The target is an actinomycete protein with an ArsR-type helix-turn-helix domain, a fold common in bacterial transcription regulators. The site is a largely hydrophobic patch of helices and connecting loops, edged with polar side chains.

Target sequence: MSAAVTTPSRTIPADVLAASELLTALAFPLRLSIVALLDEHGSRCVHQLVDALGVPQPLVSQHLRVLRGAGLVTGVRRHREVDYRLVDGHVAHIVRDAIAHAGHRGTAAHPESTAHRENPEENA

The binder is a 114-residue nanobody, starting from: QVQLQESGGGLVQAGGSLRLSCAASGSVSSLHLMGWYRQAPGKQREFVAISYGDDIVYAGSVKGRFTISRDNAKNTVYLQMNSLEPEDTAVYYCNVFGFLPHYWGQGTQVTVSA

The predicted pose of the binder on its target:
Amino acid sequence: MSAAVTTPSRTIPADVLAASELLTALAFPLRLSIVALLDEHGSRCVHQLVDALGVPQPLVSQHLRVLRGAGLVTGVRRHREVDYRLVDGHVAHIVRDAIAHAGHRGTAAHPESTAHRENPEENA
Amino acid sequence: QVQLQESGGGLVQAGGSLRLSCAASGSVSSLHLMGWYRQAPGKQREFVAISYGDDIVYAGSVKGRFTISRDNAKNTVYLQMNSLEPEDTAVYYCNVFGFLPHYWGQGTQVTVSA
């Protein structure tokens, strides 16, 4: 038997479901890194992203397609390359805030965010 | 912080097989890329095979001959190398990446004699 509704009707806004899909698309470190690079530089082609991330081009291209399919990144064809950029400033703010929040939880004793931008050293 | 321990390299005749393994310890999860790169003398390091989430990517020169596999419970990645050729001679490096910097093993030598 159906039970009575226990509360006034509250619908999850359609925007909440879309936000969940956006966060799902961002839930990979490589995709967060791509967004951060696009935010920092304004736009980048695949080769520039490959050079900055040090991962193979097929992987970068695949994750760019995921970001584009999720509506987070757009591309403009220029000659033989596509220049990628974030669709708006909201995407950048979400990623910056997520990274900043994660840093606060792990680095209460660290003085500034610029301190974590040390030279990359490989643990080989 | 991530530490990598590689094993399995050696000398093998052309047509032979080797299996490399790399155990990662420290702050590593299934969200990290794990894979193999190699560097032959006088050449730049090149990717060989990568496992990242559900994705597996191979360099064209090794596709069909090499197989990467991963055990997330042990944070260990394997590279099964079959039908080895002299051109596969290189130092093979284990790689872990979640966010910069990349973490690298010390490398293991694979030598394929004619």

Numbering is sequential along each chain, with no antibody scheme. All complexes here are computer models, so every outcome is a prediction rather than a measurement.

Initially, the binder's CDR1 touches target P29, CDR2 sits against target F28, L30 and the stretch from P56 to H63, and CDR3 reaches target S33 and L53 to V55. Each round modifies the parent sequence, meaning the best design so far.

## Round 1: L31N+V57L

With L31N in CDR1 and V57L in CDR2, the modelled interaction is about unchanged. Binder N31 rests on target P29, as the leucine does. The longer L57 trades valine's contact with target P58 for P56 and L59. Neither change is kept.

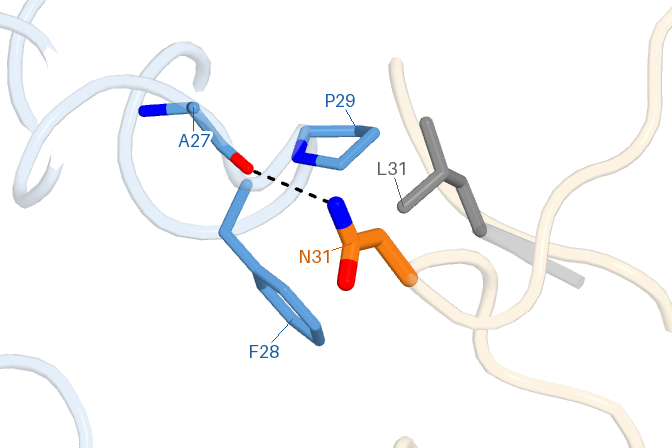
L31N near target A27, F28 and P29, with the old side chain gray, the new one orange and target residues blue. Only one of the repeated predictions is pictured each time, with dashes for its possible hydrogen bonds; the text counts only contacts that most of the models share.

## Round 2: L31N

L31N alone makes the modelled interaction weaker. The parent's leucine lies against target P29, whereas this variant has no reliable pose. A polar amide may be a poorer partner for the proline ring here, and the comparison with round 1 suggests that V57L offsets the cost.

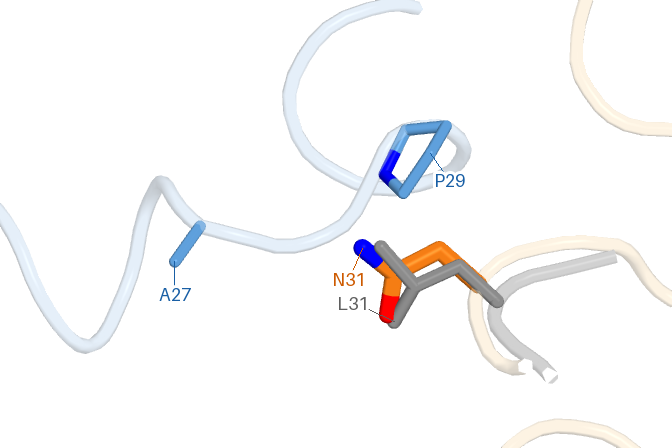
L31N beside target A27 and P29.

## Round 3: I50L+F99M+P101R

Combining I50L in CDR2 with F99M+P101R in CDR3 leaves the modelled interaction much weaker. In the parent, I50 touches target P56, F99 touches target S33, and P101 has no steady partner. The variant cannot be placed with confidence. Reshaping two contacting side chains could be responsible, but the three changes can't be separated.

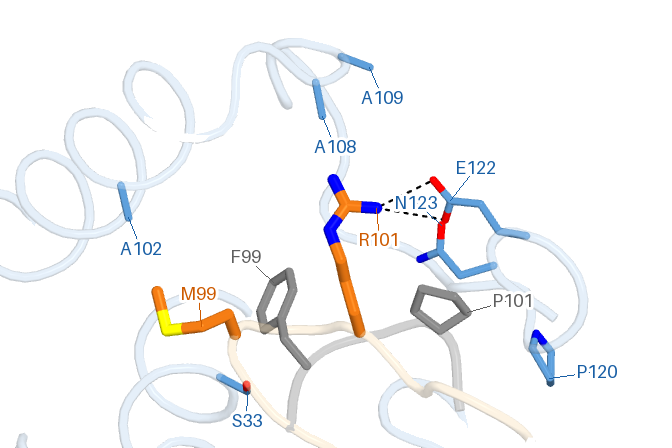
F99M and P101R, with target S33 and C-terminal residues including P120, E122 and N123.

## Round 4: V57Y+H102L

The modelled interaction gets far weaker with V57Y+H102L, and no dependable pose emerges. The parent's H102, in CDR3, hydrogen bonds to the backbone of target L53 and G54, which a leucine side chain cannot do. Tyrosine is also much bulkier than the valine that touches target P58. Either could account for the loss.

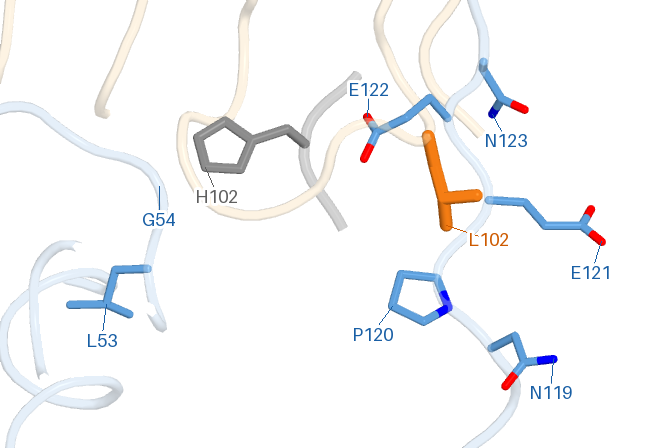
H102L near target L53 and G54, with the variant laid onto the earlier design's pose.

## Round 5: L31W

L31W weakens the modelled interaction. The tryptophan lies against target F28 instead of leucine's partner, P29. Pairing two aromatic rings sounds attractive, but the new contact apparently doesn't make up for the old one.

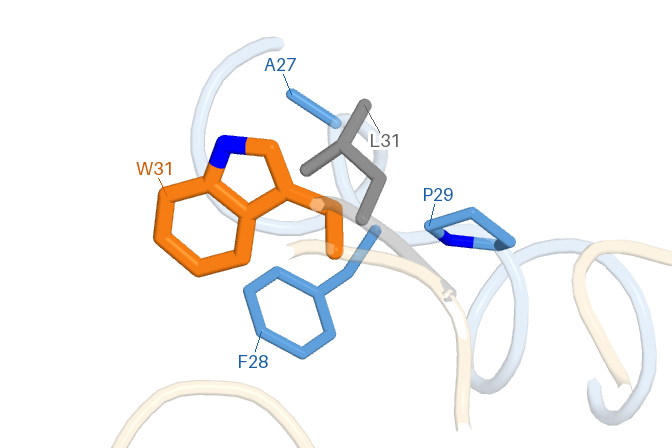
L31W next to target A27, F28 and P29.

## Round 6: H32N+Y52E+V57L

H32N in CDR1, together with Y52E+V57L in CDR2, makes the modelled interaction stronger. Binder Y52 lies among target F28, L30, L59 and H63 and hydrogen bonds to the L30 backbone. E52 retains only F28 as a packing partner, but hydrogen bonds to H63, a natural match for a carboxylate. L57 covers target P56 as well as P58, and N32 grazes target P29, where the histidine has no steady contact.

Elsewhere, binder L31 leaves target P29, while CDR3 engages more: F97 meets target L53, F99 meets target A36, and L100 meets target S33. The gain may therefore reflect a reseating of the whole binder. All three changes enter the parent sequence.

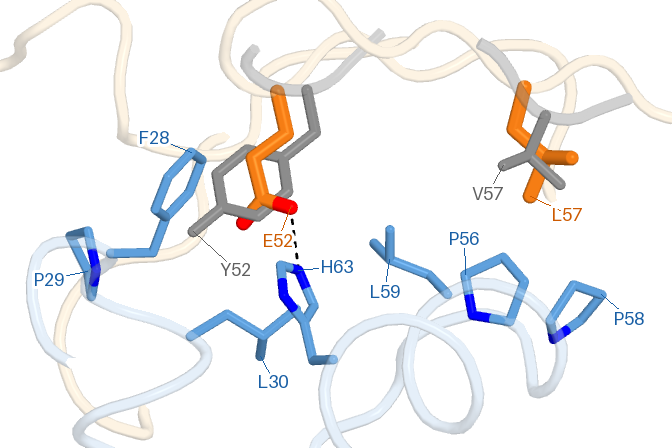
Y52E and V57L among target F28, L30, P56, P58, L59 and H63.

## Round 7: L31Y+N32I

The CDR1 pair L31Y+N32I leaves the modelled interaction roughly level. Y31 touches target A27 and F28, just as L31 now does, and I32 sits more fully on target P29 than asparagine. Binder H102 gains contact with target G54, but binder L33 loses target V55. These shifts may cancel, and the parent stays.

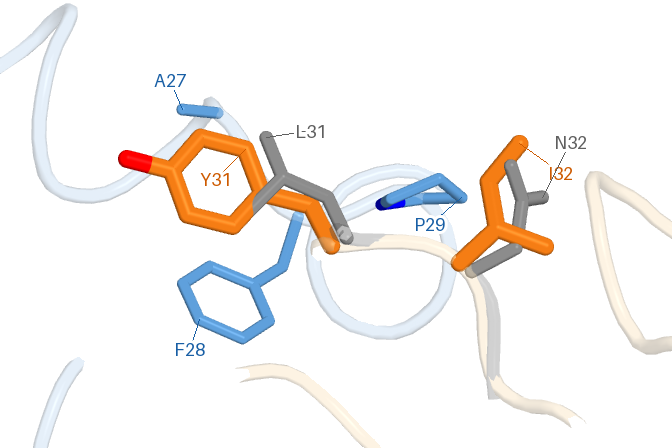
L31Y and N32I against target A27, F28 and P29.

## Round 8: L33W+E52S

A much weaker modelled interaction follows from L33W+E52S, with no trustworthy pose. The parent's L33, in CDR1, contacts target V55, where tryptophan may not fit. Serine is probably too short to reproduce E52's contact with target F28 and its hydrogen bond to H63. Their separate effects are unknown.

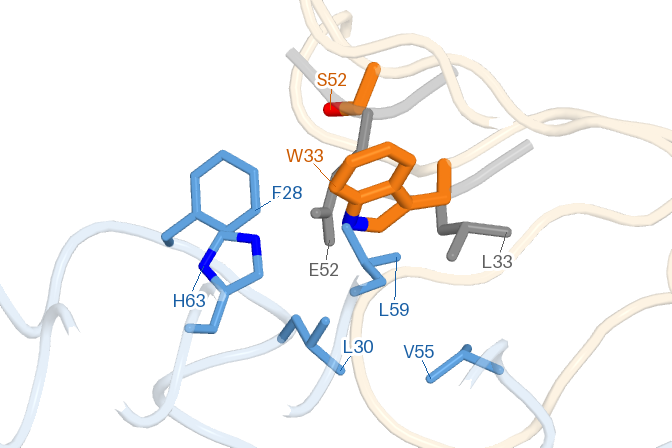
L33W and E52S with target F28, L30, V55, L59 and H63.

## Round 9: F97D+L100F

F97D+L100F, both in CDR3, weakens the modelled interaction sharply. In the parent, F97 nestles against target L30, S33 and L53, and L100 against target S33 and L37. The variant's placement is uncertain. Putting a charged aspartate among leucines is the obvious suspect, though the larger ring at binder position 100 may contribute.

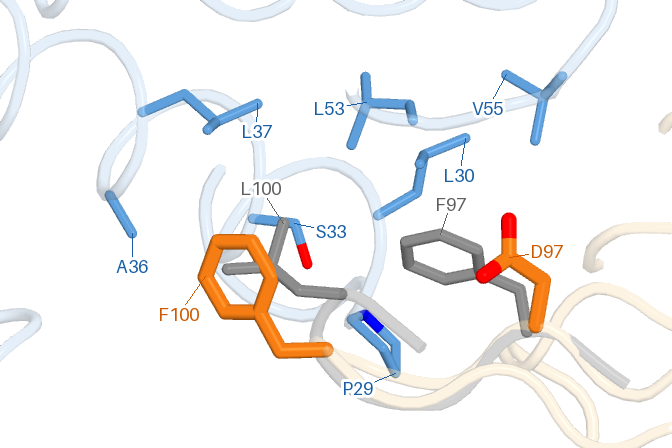
F97D and L100F near target L30, S33, L37 and L53, with the variant laid onto the earlier design's pose.

## Round 10: F97W

With F97W alone, the modelled interaction becomes far weaker. Tryptophan keeps phenylalanine's partners, target L30, S33 and L53, adds P29 and V55, and hydrogen bonds to the L53 backbone. However, binder F99 loses target A36, and binder L100 loses target S33 and L37. The larger ring seems to prop the rest of CDR3 off the helix, so extra contacts at one residue can be a bad trade.

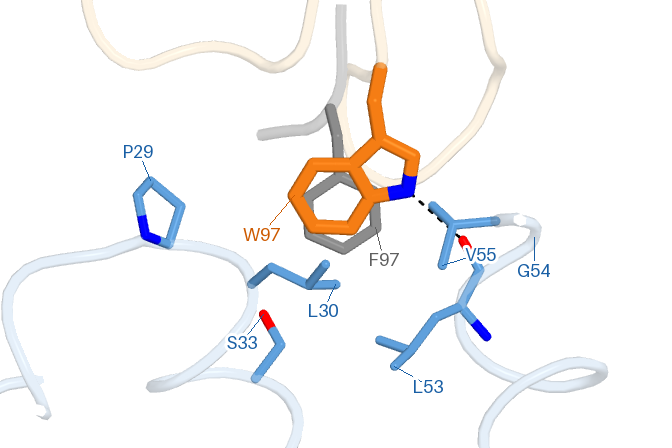
F97W among target P29, L30, S33, L53, G54 and V55.

## Round 11: L31N

On the current parent, L31N makes little difference to the modelled interaction. Leucine touches target A27 and F28, while asparagine keeps F28 and hydrogen bonds to the A27 backbone. That bond may compensate for lost hydrophobic contact, which would explain the contrast with round 2, where the leucine faces target P29. The parent keeps L31.

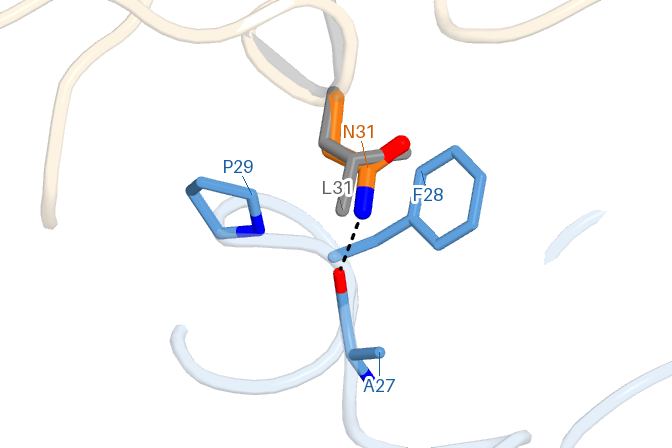
L31N alongside target A27, F28 and P29.

## Round 12: L33P+G53A

The modelled interaction strengthens with L33P in CDR1 and G53A in CDR2. Binder position 33 switches from target V55 to L59, and binder L57 also picks up L59. Binder A53 only brushes target F28, as the glycine does. Better coverage of L59 may help, as may the reduced backbone freedom of proline and alanine. Both changes are carried forward, with the credit shared.

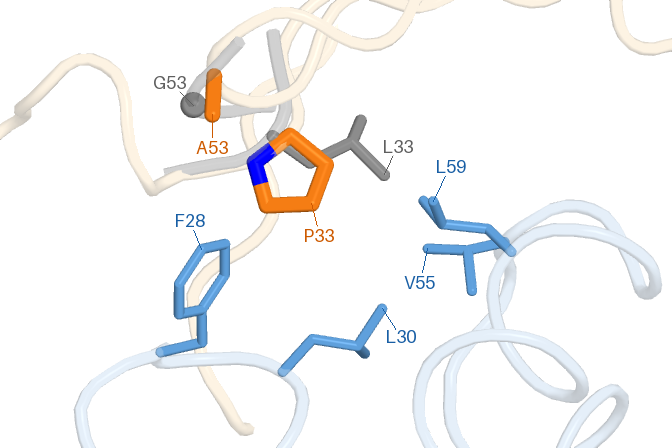
L33P and G53A near target F28, L30, V55 and L59.

## Round 13: L31G+N32S+E52Y

L31G+N32S+E52Y gives a far weaker modelled interaction and no reliable pose. Glycine removes the side chain touching target F28, and serine replaces an asparagine that just reaches target P29. Tyrosine displaces a glutamate that contacts target F28, L59 and H63 and hydrogen bonds to H63. The starting design accommodates Y52, so any problem with that residue probably depends on its neighbours.

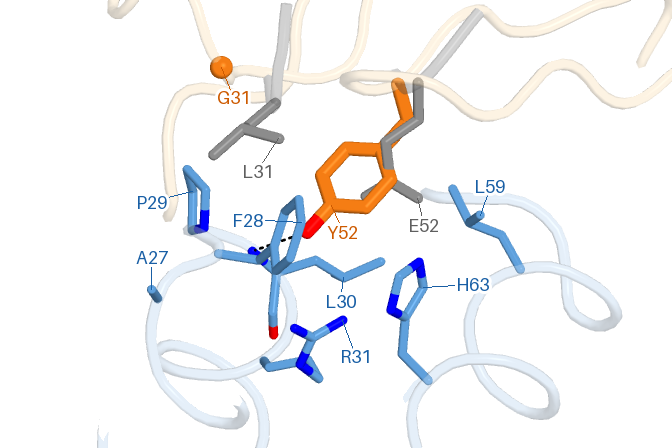
E52Y and L31G with target A27, F28, P29, L30, L59 and H63.

## Round 14: P33N+L57Y+L100Y

Under P33N+L57Y+L100Y, the modelled interaction weakens greatly and the pose becomes uncertain. The parent's P33 touches target L59, L57 spans target P56, P58 and L59, and L100 skims target A52. All three become more polar. Tyrosine at binder position 57 also appears in round 4, hinting at a poor fit, but it is never tested alone.

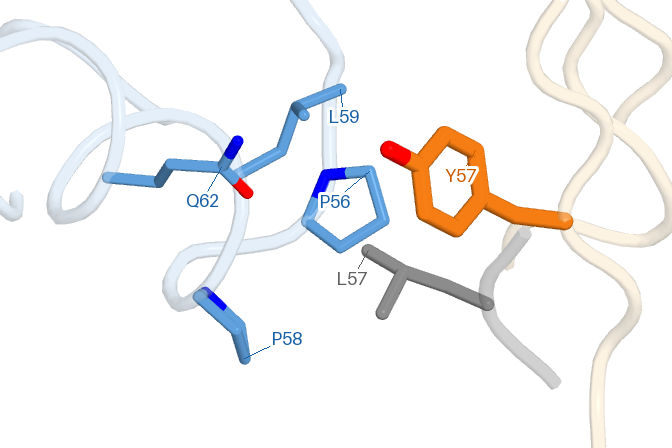
L57Y beside target P56, P58, L59 and Q62.

## Round 15: A53L

A53L has no clear effect on the modelled interaction. The binder's new leucine makes fuller contact with target F28 than alanine does, yet brings no predicted benefit. This position seems to have room for a larger side chain without needing one, and alanine stays.

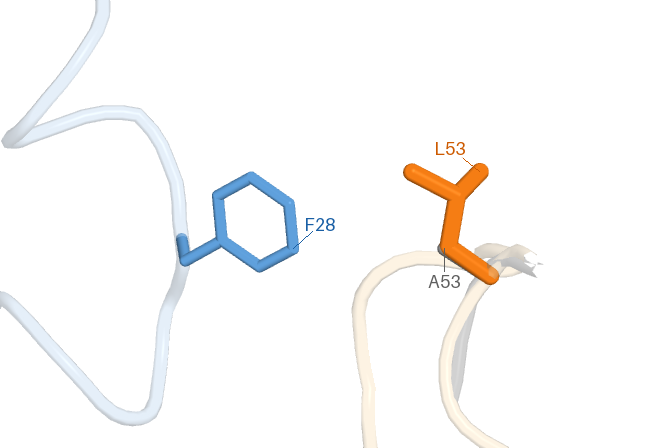
A53L next to target F28, with the old binder laid onto the new pose.

## Round 16: P101K

P101K, in CDR3, yields a stronger modelled interaction and joins the parent sequence. Neither proline nor lysine touches the target steadily. Meanwhile, binder I50 loses target P56, and binder E52 and L57 lose target L59, so the contacts don't explain the gain. Removing proline might let the loop settle differently, although round 3 shows that this is no guarantee when other residues change too.

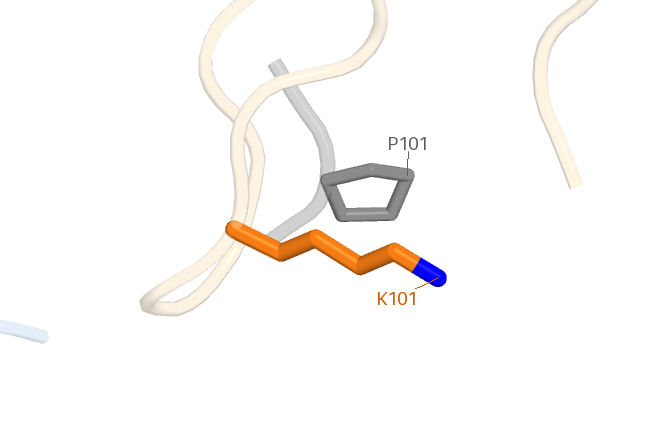
P101K, with no target residue close enough to be drawn.

## Round 17: L31N+G98T

The modelled interaction holds about steady with L31N+G98T. N31 retains leucine's contact with target F28 and again hydrogen bonds to the target A27 backbone. In CDR3, T98 only grazes target P29 and S33, like the glycine. Neither change is adopted.

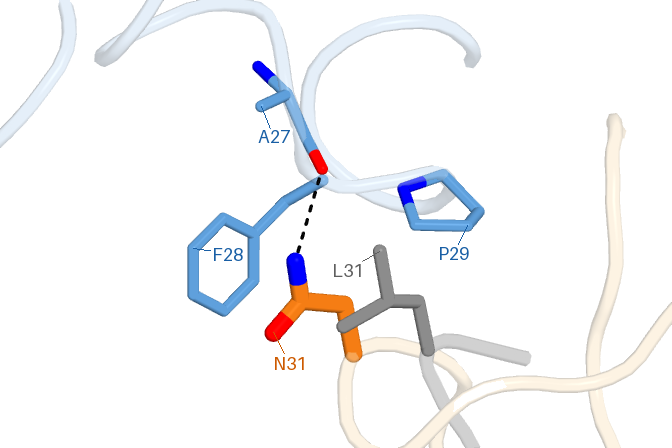
L31N with target A27, F28 and P29.

## What this target wants

The best design comes from round 16 and carries H32N+L33P+Y52E+G53A+V57L+P101K. Its modelled interaction is far stronger than the starting design's, and its interface is predicted with confidence.

Final sequence: QVQLQESGGGLVQAGGSLRLSCAASGSVSSLNPMGWYRQAPGKQREFVAISEADDILYAGSVKGRFTISRDNAKNTVYLQMNSLEPEDTAVYYCNVFGFLKHYWGQGTQVTVSA

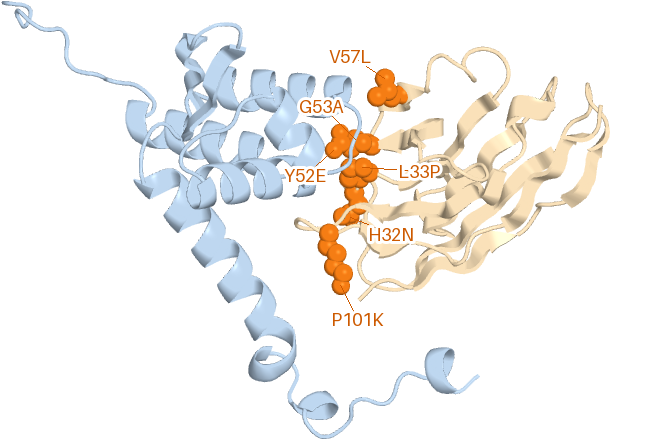
The final complex, with the target pale blue, the binder pale orange and side chains that differ from the start as orange spheres.

The predictions favor a hydrophobic CDR3 lying close against the target. Binder F97 contacts target L30, S33, L53 and V55, and phenylalanine is the best residue tried there. Binder F99 covers target L32, S33, A36 and I99, while binder L100 touches target L37 and hydrogen bonds to S33 through its own backbone. Lysine is preferred to proline at binder position 101, for unclear reasons.

Around target P56, P58 and L59, the favored designs use nonpolar side chains: binder F47 on P56, L57 on P56 and P58, and P33 and I50 on L59. Polar groups border this patch. Binder E52 hydrogen bonds to target H63, D55 to target Q62, Y37 to the target G54 backbone, and H102 to the backbone of target L53 and G54. Binder positions 31 and 53, beside target F28, are more forgiving once the round 6 changes are in place.

The clearest things to avoid are tryptophan at binder position 97 and, at least in the starting design, at 31. Aspartate at 97, tryptophan at 33, tyrosine at 57, aromatics at 100, and replacing E52 or H102 also look unfavorable, though that evidence comes only from combined changes.